# A minibinder on the aromatic face of a peptidylprolyl isomerase

The surface this binder covers is a patch of aromatic and aliphatic side chains bordered by polar loops. It belongs to a peptidylprolyl isomerase from Guillardia theta, possibly one domain of the full protein.

Target sequence: MVVEDMKVGEGKTAESQDTVTMKYVGRLEDGTQFDASSRFKFTIDAGEVIKGWDRGVKGMKKGGKRKLTIPPKLGYGKRGSPPEIPPNSTLIFEVELLSIS

Starting binder, 93 residues: QLTLKQLLAISIMMFERLRSLYQRAKAEGNENAADKAVEKAKENPGAKGLAAAYELIKANPELHKEFVDILSRPDSTAGDFKDLAKKAYELAQ

Co-folded model of the target and the binder:
């Protein structure tokens, strides 16, 4: 899994069990967008999102932006999420941490 | 009156979270696990379509059963939910 800081935020660091609000765009390796949200709330390490997100969002600060390259084992695996995400897909997310609750 | 497009606007990550919330509530012995999961999911501002779709689904016992079946399967997808939401919308017209 590759984690690239595009912008480092400020203030509190997102940690395990924090509830965070994210903006994101998800793409396949070929650039096809499969998912996006301007505001998506979840709790870190609560089993609510794919494992790559739990790993990749930890350590972000408010206003921070990251590019996450997530291998299938940390994403949707062999099943994918048809029709948008084929089996064994590497996922590229651009994420922004909007707030920590 | 939300449109069909608005009801189907649920993101893949929102559906995955909804299913996870249902599984957690079910494992905790909650008799109203689907209601609890949707109520928690509605905290997301982008979940207006989900909330509206659930009201249509909940009003029909057979559709509600299908919703619970979808959330109970570990391999279910946002597409499965969207198909159910479309069915609910069409029946309400």
């Amino acid at each position: 899994m590759v984690v690239e800081d595009m912008k480092v935020g400020e203030g509190k660091t997102a940690e395990s069990q924090d509830t965070v609000t994210m903006k994101y765009v998800g793409r396949l390796e070929d650039g096809t967008q499969f998912d996006a949200s301007s505001r998506f709330k979840f709790t870190i390490d609560a089993g609510e999102v794919i494992k790559g997100w739990d790993r990749g969002v930890k350590g972000m600060k408010k206003g921070g932006k990251r590019k996450l390259t997530i291998p299938p084992k940390l994403g949707y695996g062999k099943r994918g999420s048809p029709p948008e995400i084929p089996p064994n897909s590497t996922l590229i997310f651009e994420v922004e941490l909007l707030s920590i609750s | 009156q939300l449109t069909l497009k608005q009801l189907l606007a649920i993101s893949i990550m929102m559906f995955e979270r909804l299913r996870s919330l249902y599984q957690r509530a079910k494992a905790e012995g909650n008799e109203n696990a689907a209601d609890k999961a949707v109520e928690k999911a509605k905290e997301n501002p982008g979940a207006k379509g989900l909330a509206a779709a659930y009201e249509l689904i909940k009003a029909n016992p057979e559709l509600h059963k299908e919703f619970v079946d979808i959330l109970s399967r570990p391999d279910s997808t946002a597409g499965d939910f969207k198909d159910l939401a479309k069915k609910a919308y069409e029946l309400a017209q």

The binder presents mainly its second helix. I12 and M13 at the helix's start meet a hydrophobic region that includes target F34, F40, V49, W53 and Y76. Farther along, binder R17, S20 and R24 face the target loop carrying A46, G47 and E48.

The structures here are modeled rather than measured, so every effect on binding should be read as a prediction. Each design is made from, and compared with, the best one so far, called the template. Replacements always refer to the binder.

## 1. L21->E

With L21->E, the design ranks worse than the starting template. L21, on helix 2, only grazes target E48, and glutamate puts a negative charge beside that acid. Repulsion is the likely cause. Binder R24 also loses its hydrogen bond to the backbone of target A46, and a new salt bridge from binder K82 to target E84 does not make up the difference.

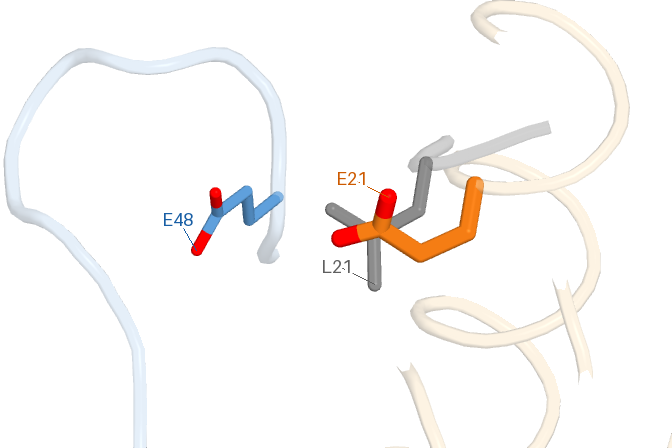
L21->E near target E48, with the old side chain gray, the new one orange and target residues blue, as in all the close-ups. Here and below, any dashes link polar atoms that lie close in one sampled model; the text follows the consensus of the predictions, so the two can differ.

## 2. R24->K

R24->K leaves the ranking about the same. On helix 2, arginine hydrogen-bonds to the backbone of target A46 and forms a salt bridge with target E48. Lysine keeps the charge but only brushes A46. Losing these bonds costs little, perhaps because they lie at the edge of the site, where water competes for them. The template keeps R24.

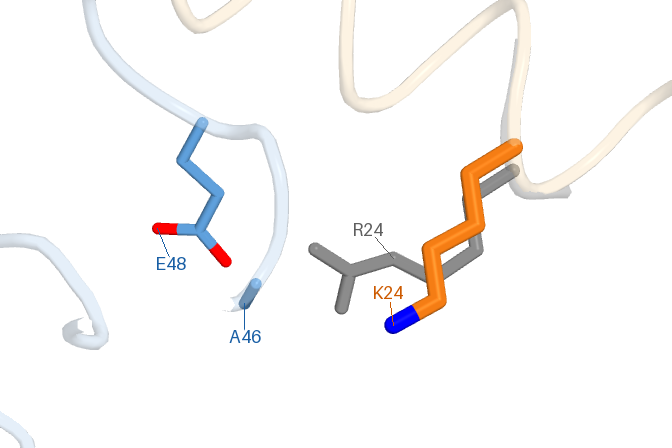
R24->K beside target A46 and E48.

## 3. I12->P

The predicted effect of I12->P is positive, and this design becomes the template. Isoleucine lies against target F34, D35, Y76, E84 and I85. Proline gives up F34 and the backbone hydrogen bond to D35, keeps the other packing and adds target S81.

Its neighbors adjust. Binder S11 moves its hydrogen bond from target Y24 to D35, while binder M13 trades target Y24 for I50 and gains a backbone hydrogen bond to Y76. Proline suits the first turn of a helix, so it may steady this segment while still supplying a nonpolar surface.

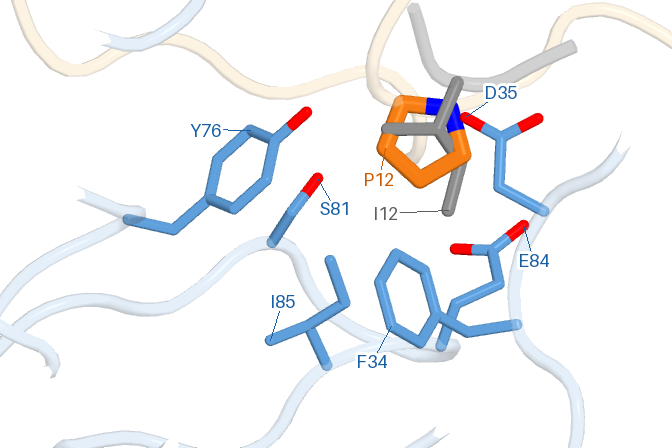
I12->P among target F34, D35, Y76, S81, E84 and I85.

## 4. P45->G

For P45->G, the predicted effect is neutral, and the template is unchanged. In the loop after helix 3, proline rests against target R39. Glycine exchanges that packing for a hydrogen bond between its backbone and that of R39. The two ways of holding this residue appear to be worth about the same.

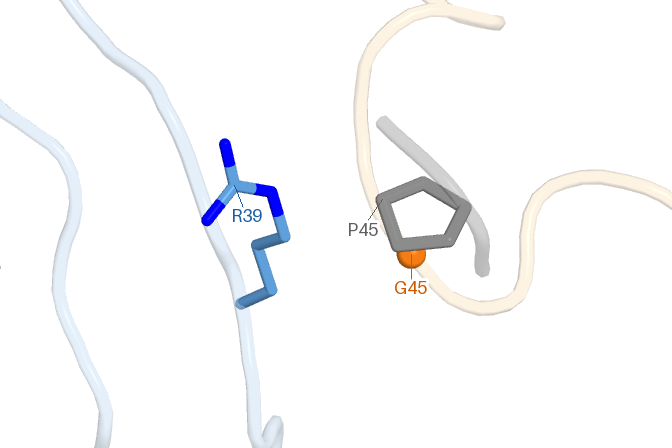
P45->G next to target R39.

## 5. P12->G

P12->G ranks lower than the template. Without the ring at the start of helix 2, packing against target D35, Y76, S81, E84 and I85 dwindles to slight contact with Y76 and S81. Binder M13 loses its backbone hydrogen bond to D35, and binder E43 and T77 lose packing too. Glycine probably both leaves space unfilled and loosens the helix.

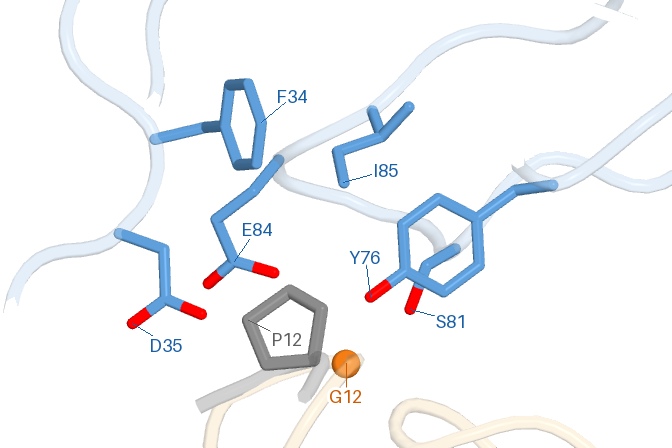
P12->G with target F34, D35, Y76, S81, E84 and I85.

## 6. P12->A + R17->K + D75->R + K82->L

The combination P12->A + R17->K + D75->R + K82->L ranks far worse. Of proline's partners, alanine retains only target Y76. Lysine at 17 keeps the hydrogen bonds to the backbone of target K41 and E48, but loses the E48 salt bridge and packing on target F42.

Loop residue 75 still lies against target R79, though without its backbone hydrogen bond. On helix 6, leucine swaps the salt bridge with target E84 for packing on P83. With so much disturbed, no single replacement can be blamed.

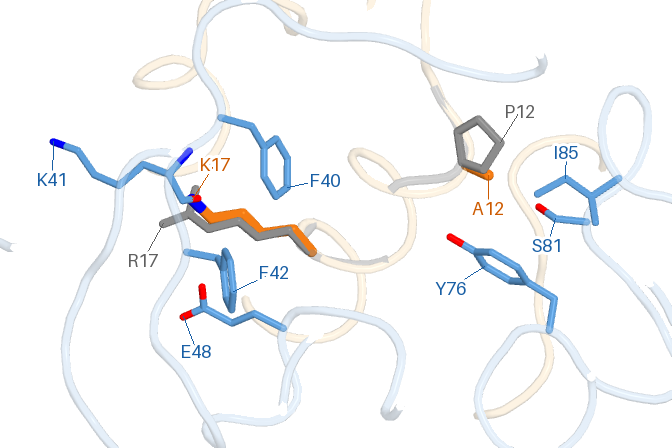
R17->K and P12->A with target F40, K41, F42, E48, Y76, S81 and I85.

## 7. M13->F

M13->F has a strongly negative predicted effect. Methionine reaches from helix 2 into a pocket formed by target F40, V49, I50, W53 and F93. Phenylalanine touches all of these and adds target Y24, but its backbone no longer bonds to target D35. Binder P12 also loses D35, and binder R17 its backbone bond to target E48.

The rigid ring plausibly shifts the helix where flexible methionine can adapt. An aromatic pocket does not necessarily favor an aromatic partner.

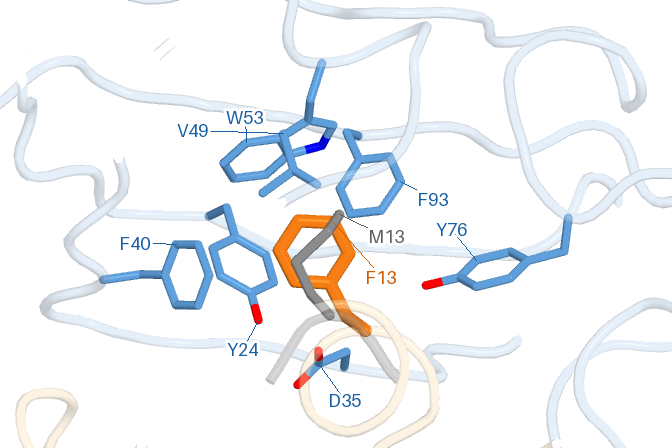
M13->F among target Y24, D35, F40, V49, W53, Y76 and F93.

## 8. E16->P

The design carrying E16->P ranks far lower. Glutamate lies against target Y76, whereas proline makes only glancing contact with target G47 and E48. Binder M13 shifts from target I50 to Y24. Unlike position 12, position 16 is past the first turn of helix 2, where proline removes a helical hydrogen bond and probably distorts the segment.

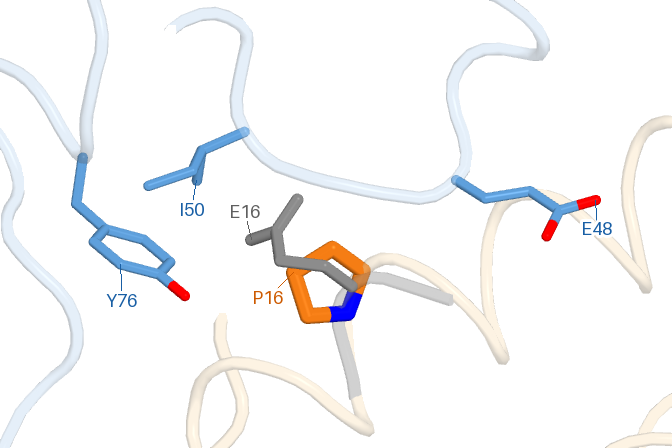
E16->P near target E48, I50 and Y76.

## 9. R17->H

For R17->H, the predicted effect is negative. Arginine extends from helix 2 across target F40 and F42, hydrogen-bonds to the backbone of target K41 and pairs its charge with target E48. Histidine keeps packing on F40 and E48 and the backbone bond to E48, but loses F42, the K41 bond and the salt bridge. Shorter and mostly uncharged, it seems unable to cover arginine's several roles.

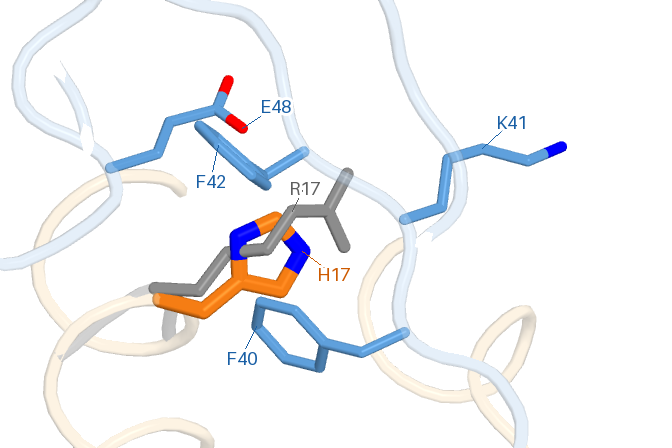
R17->H with target F40, K41, F42 and E48.

## 10. E16->D + R24->L + E43->A + G79->A

Together, E16->D + R24->L + E43->A + G79->A rank far worse. Aspartate still meets target Y76, but leucine cannot make arginine's polar bonds to target A46 and E48. Alanine at 43, on helix 3, loses target K41, and alanine at 79, on helix 6, loses the backbone bond to target P82.

Binder P12 also slips off target Y76 and S81, and binder M13 again moves from target I50 to Y24. The core appears to be reseated, though which replacement drives this is unresolved.

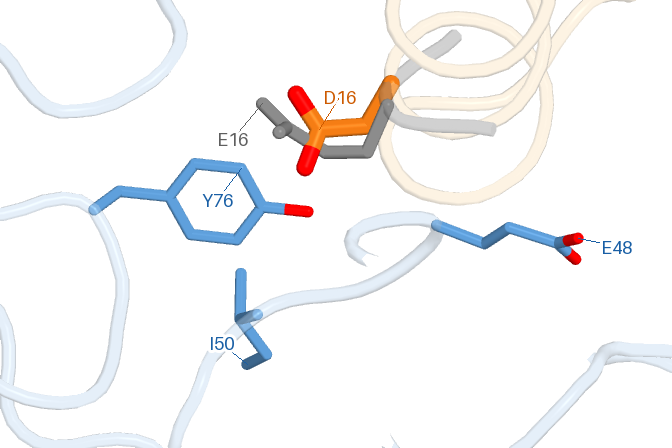
E16->D near target E48, I50 and Y76.

## 11. E16->I

E16->I ranks higher and is carried forward in the new template. Isoleucine preserves the contact with target Y76 and adds target V49. Both offer nonpolar surface, so a branched hydrocarbon probably suits this spot better than a carboxylate, while keeping the helical hydrogen bond that proline lacks. The gain comes despite the loss of the backbone bond between binder G79 and target P82.

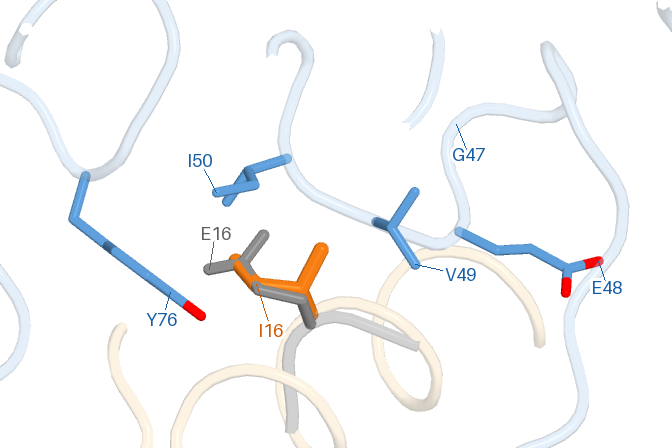
E16->I among target G47, E48, V49, I50 and Y76.

## 12. I16->G + S20->V + L21->A + K82->E

The predicted effect of I16->G + S20->V + L21->A + K82->E is strongly negative. Glycine gives up target V49 and Y76. Valine lacks the hydroxyl with which serine bonds to the backbone of target A46 and G47, and alanine at 21 makes no lasting contact. At 82, the salt bridge with target E84 becomes a meeting of like charges. Lost packing, lost hydrogen bonds and repulsion may all contribute.

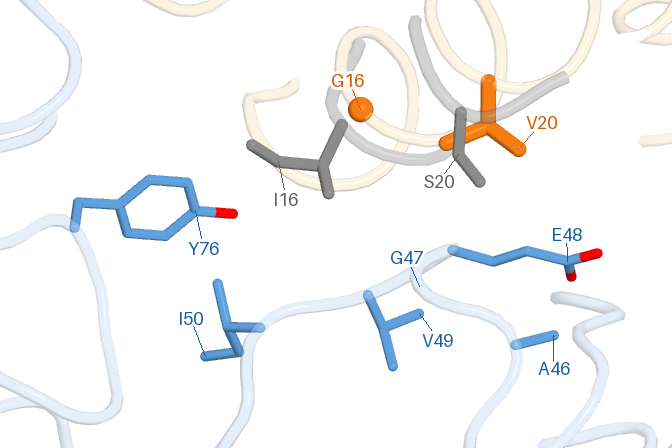
S20->V and I16->G with target A46, G47, E48, V49, I50 and Y76.

## 13. N32->D

With N32->D, the ranking is essentially unchanged, and the template keeps asparagine. Neither residue at this loop position makes a persistent contact with the target. The added charge presumably faces solvent, where it has little bearing on recognition.

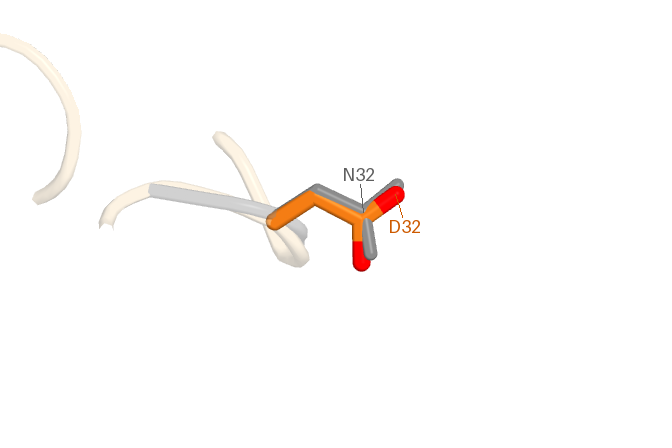
N32->D, with no target residue close enough to be drawn.

## 14. S20->D

S20->D ranks worse. The serine on helix 2 hydrogen-bonds to the backbone of target A46 and G47. Aspartate lies against target G47 and E48 without those bonds and brings its charge close to E48. A carboxylate cannot donate hydrogen bonds, and repulsion probably adds to the cost, as with glutamate at binder position 21.

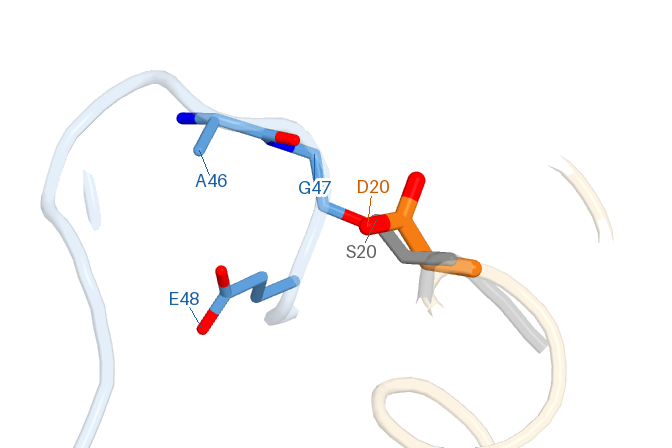
S20->D beside target A46, G47 and E48.

## 15. M13->Y + R17->N + P45->L + D75->L

The set M13->Y + R17->N + P45->L + D75->L ranks far lower. The model cannot place this binder reliably, so no new contacts can be described. The replacements remove the pocket methionine, the arginine spanning target F40 and E48, and the loop residues facing target R39 and R79. Designs 7 and 9 make positions 13 and 17 reasonable suspects, without establishing the cause.

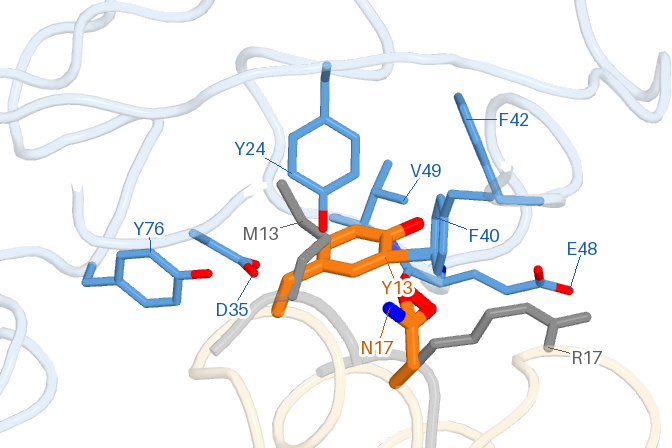
M13->Y and R17->N with target Y24, D35, F40, F42, E48, V49 and Y76.

## 16. Q6->E + A25->M + A41->M + P45->A

Q6->E + A25->M + A41->M + P45->A ranks better, and all four replacements enter the template. Binder positions 6, 25 and 41, on helices 1, 2 and 3, have no lasting target contact before or after. Alanine at 45 both packs against target R39, as proline does, and bonds to its backbone, as glycine does. Binder N44 loses packing on target K41.

The combined hold on R39 is an attractive explanation, but alanine is never tested alone, and the other replacements could act through the binder's fold.

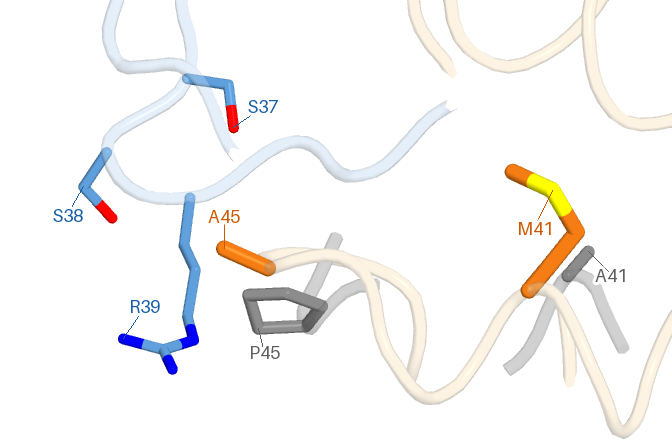
P45->A and A41->M with target S37, S38 and R39.

## 17. R17->M + R24->Y + E43->L + K82->I

For R17->M + R24->Y + E43->L + K82->I, the predicted effect is strongly negative. Methionine keeps packing on target F40 and F42, but loses the hydrogen bond to target K41 and the salt bridge with E48. Tyrosine at binder position 24 has no stable contact, leaving E48 without either arginine partner.

Leucine at 43 trades packing on target K41 for a backbone bond to R39, and isoleucine at 82 forfeits the salt bridge with target E84. The target's charged rim seems poorly served by these uncharged residues, although their separate effects are unknown.

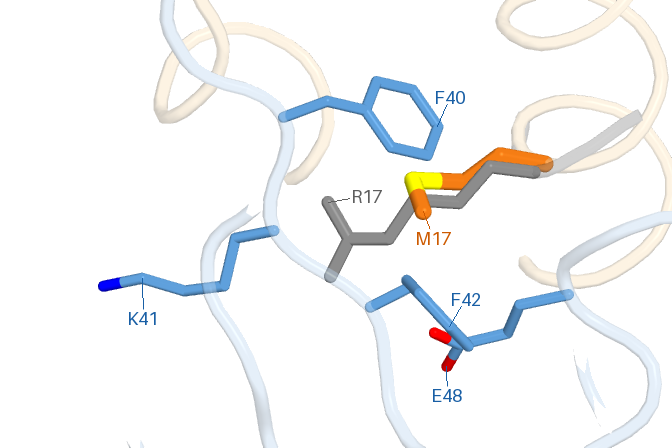
R17->M with target F40, K41, F42 and E48.

## What the predictions favor

The best design overall is design 16, which ranks far better than the start and has a confidently predicted interface. It carries Q6->E + I12->P + E16->I + A25->M + A41->M + P45->A.

Final binder: QLTLKELLAISPMMFIRLRSLYQRMKAEGNENAADKAVEKMKENAGAKGLAAAYELIKANPELHKEFVDILSRPDSTAGDFKDLAKKAYELAQ

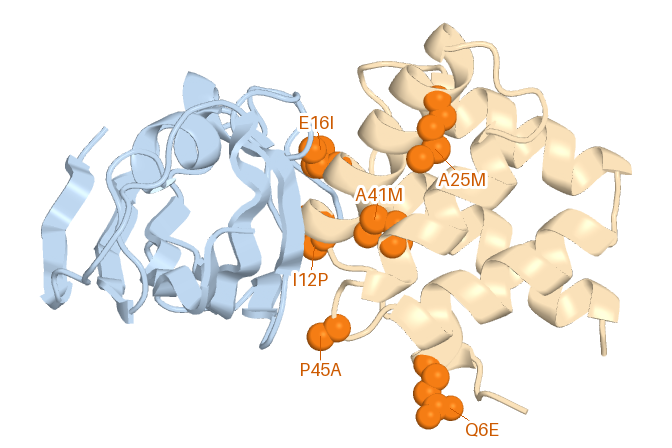
The whole final complex, with the target pale blue, the binder pale orange and side chains that differ from the start as orange spheres.

The predictions favor a closely fitted nonpolar core on helix 2: proline at 12 against target Y76 and I85, flexible methionine at 13 in the pocket by target W53, and isoleucine at 16 against target V49 and Y76.

Along the target loop from A46 to E48, they favor hydrogen-bond donors and positive charge. Arginine at binder position 17 combines aromatic packing with a backbone hydrogen bond and a salt bridge, and serine at 20 offers a small hydroxyl to the target backbone. Position 24 accepts arginine or lysine. Alanine at 45 and lysine at 82 suit target R39 and E84, though neither is tested in isolation.

The replacements to avoid, by these predictions, are glycine at 12, a rigid aromatic ring at 13, proline at 16, histidine at 17, and acids at 20 or 21, next to target E48.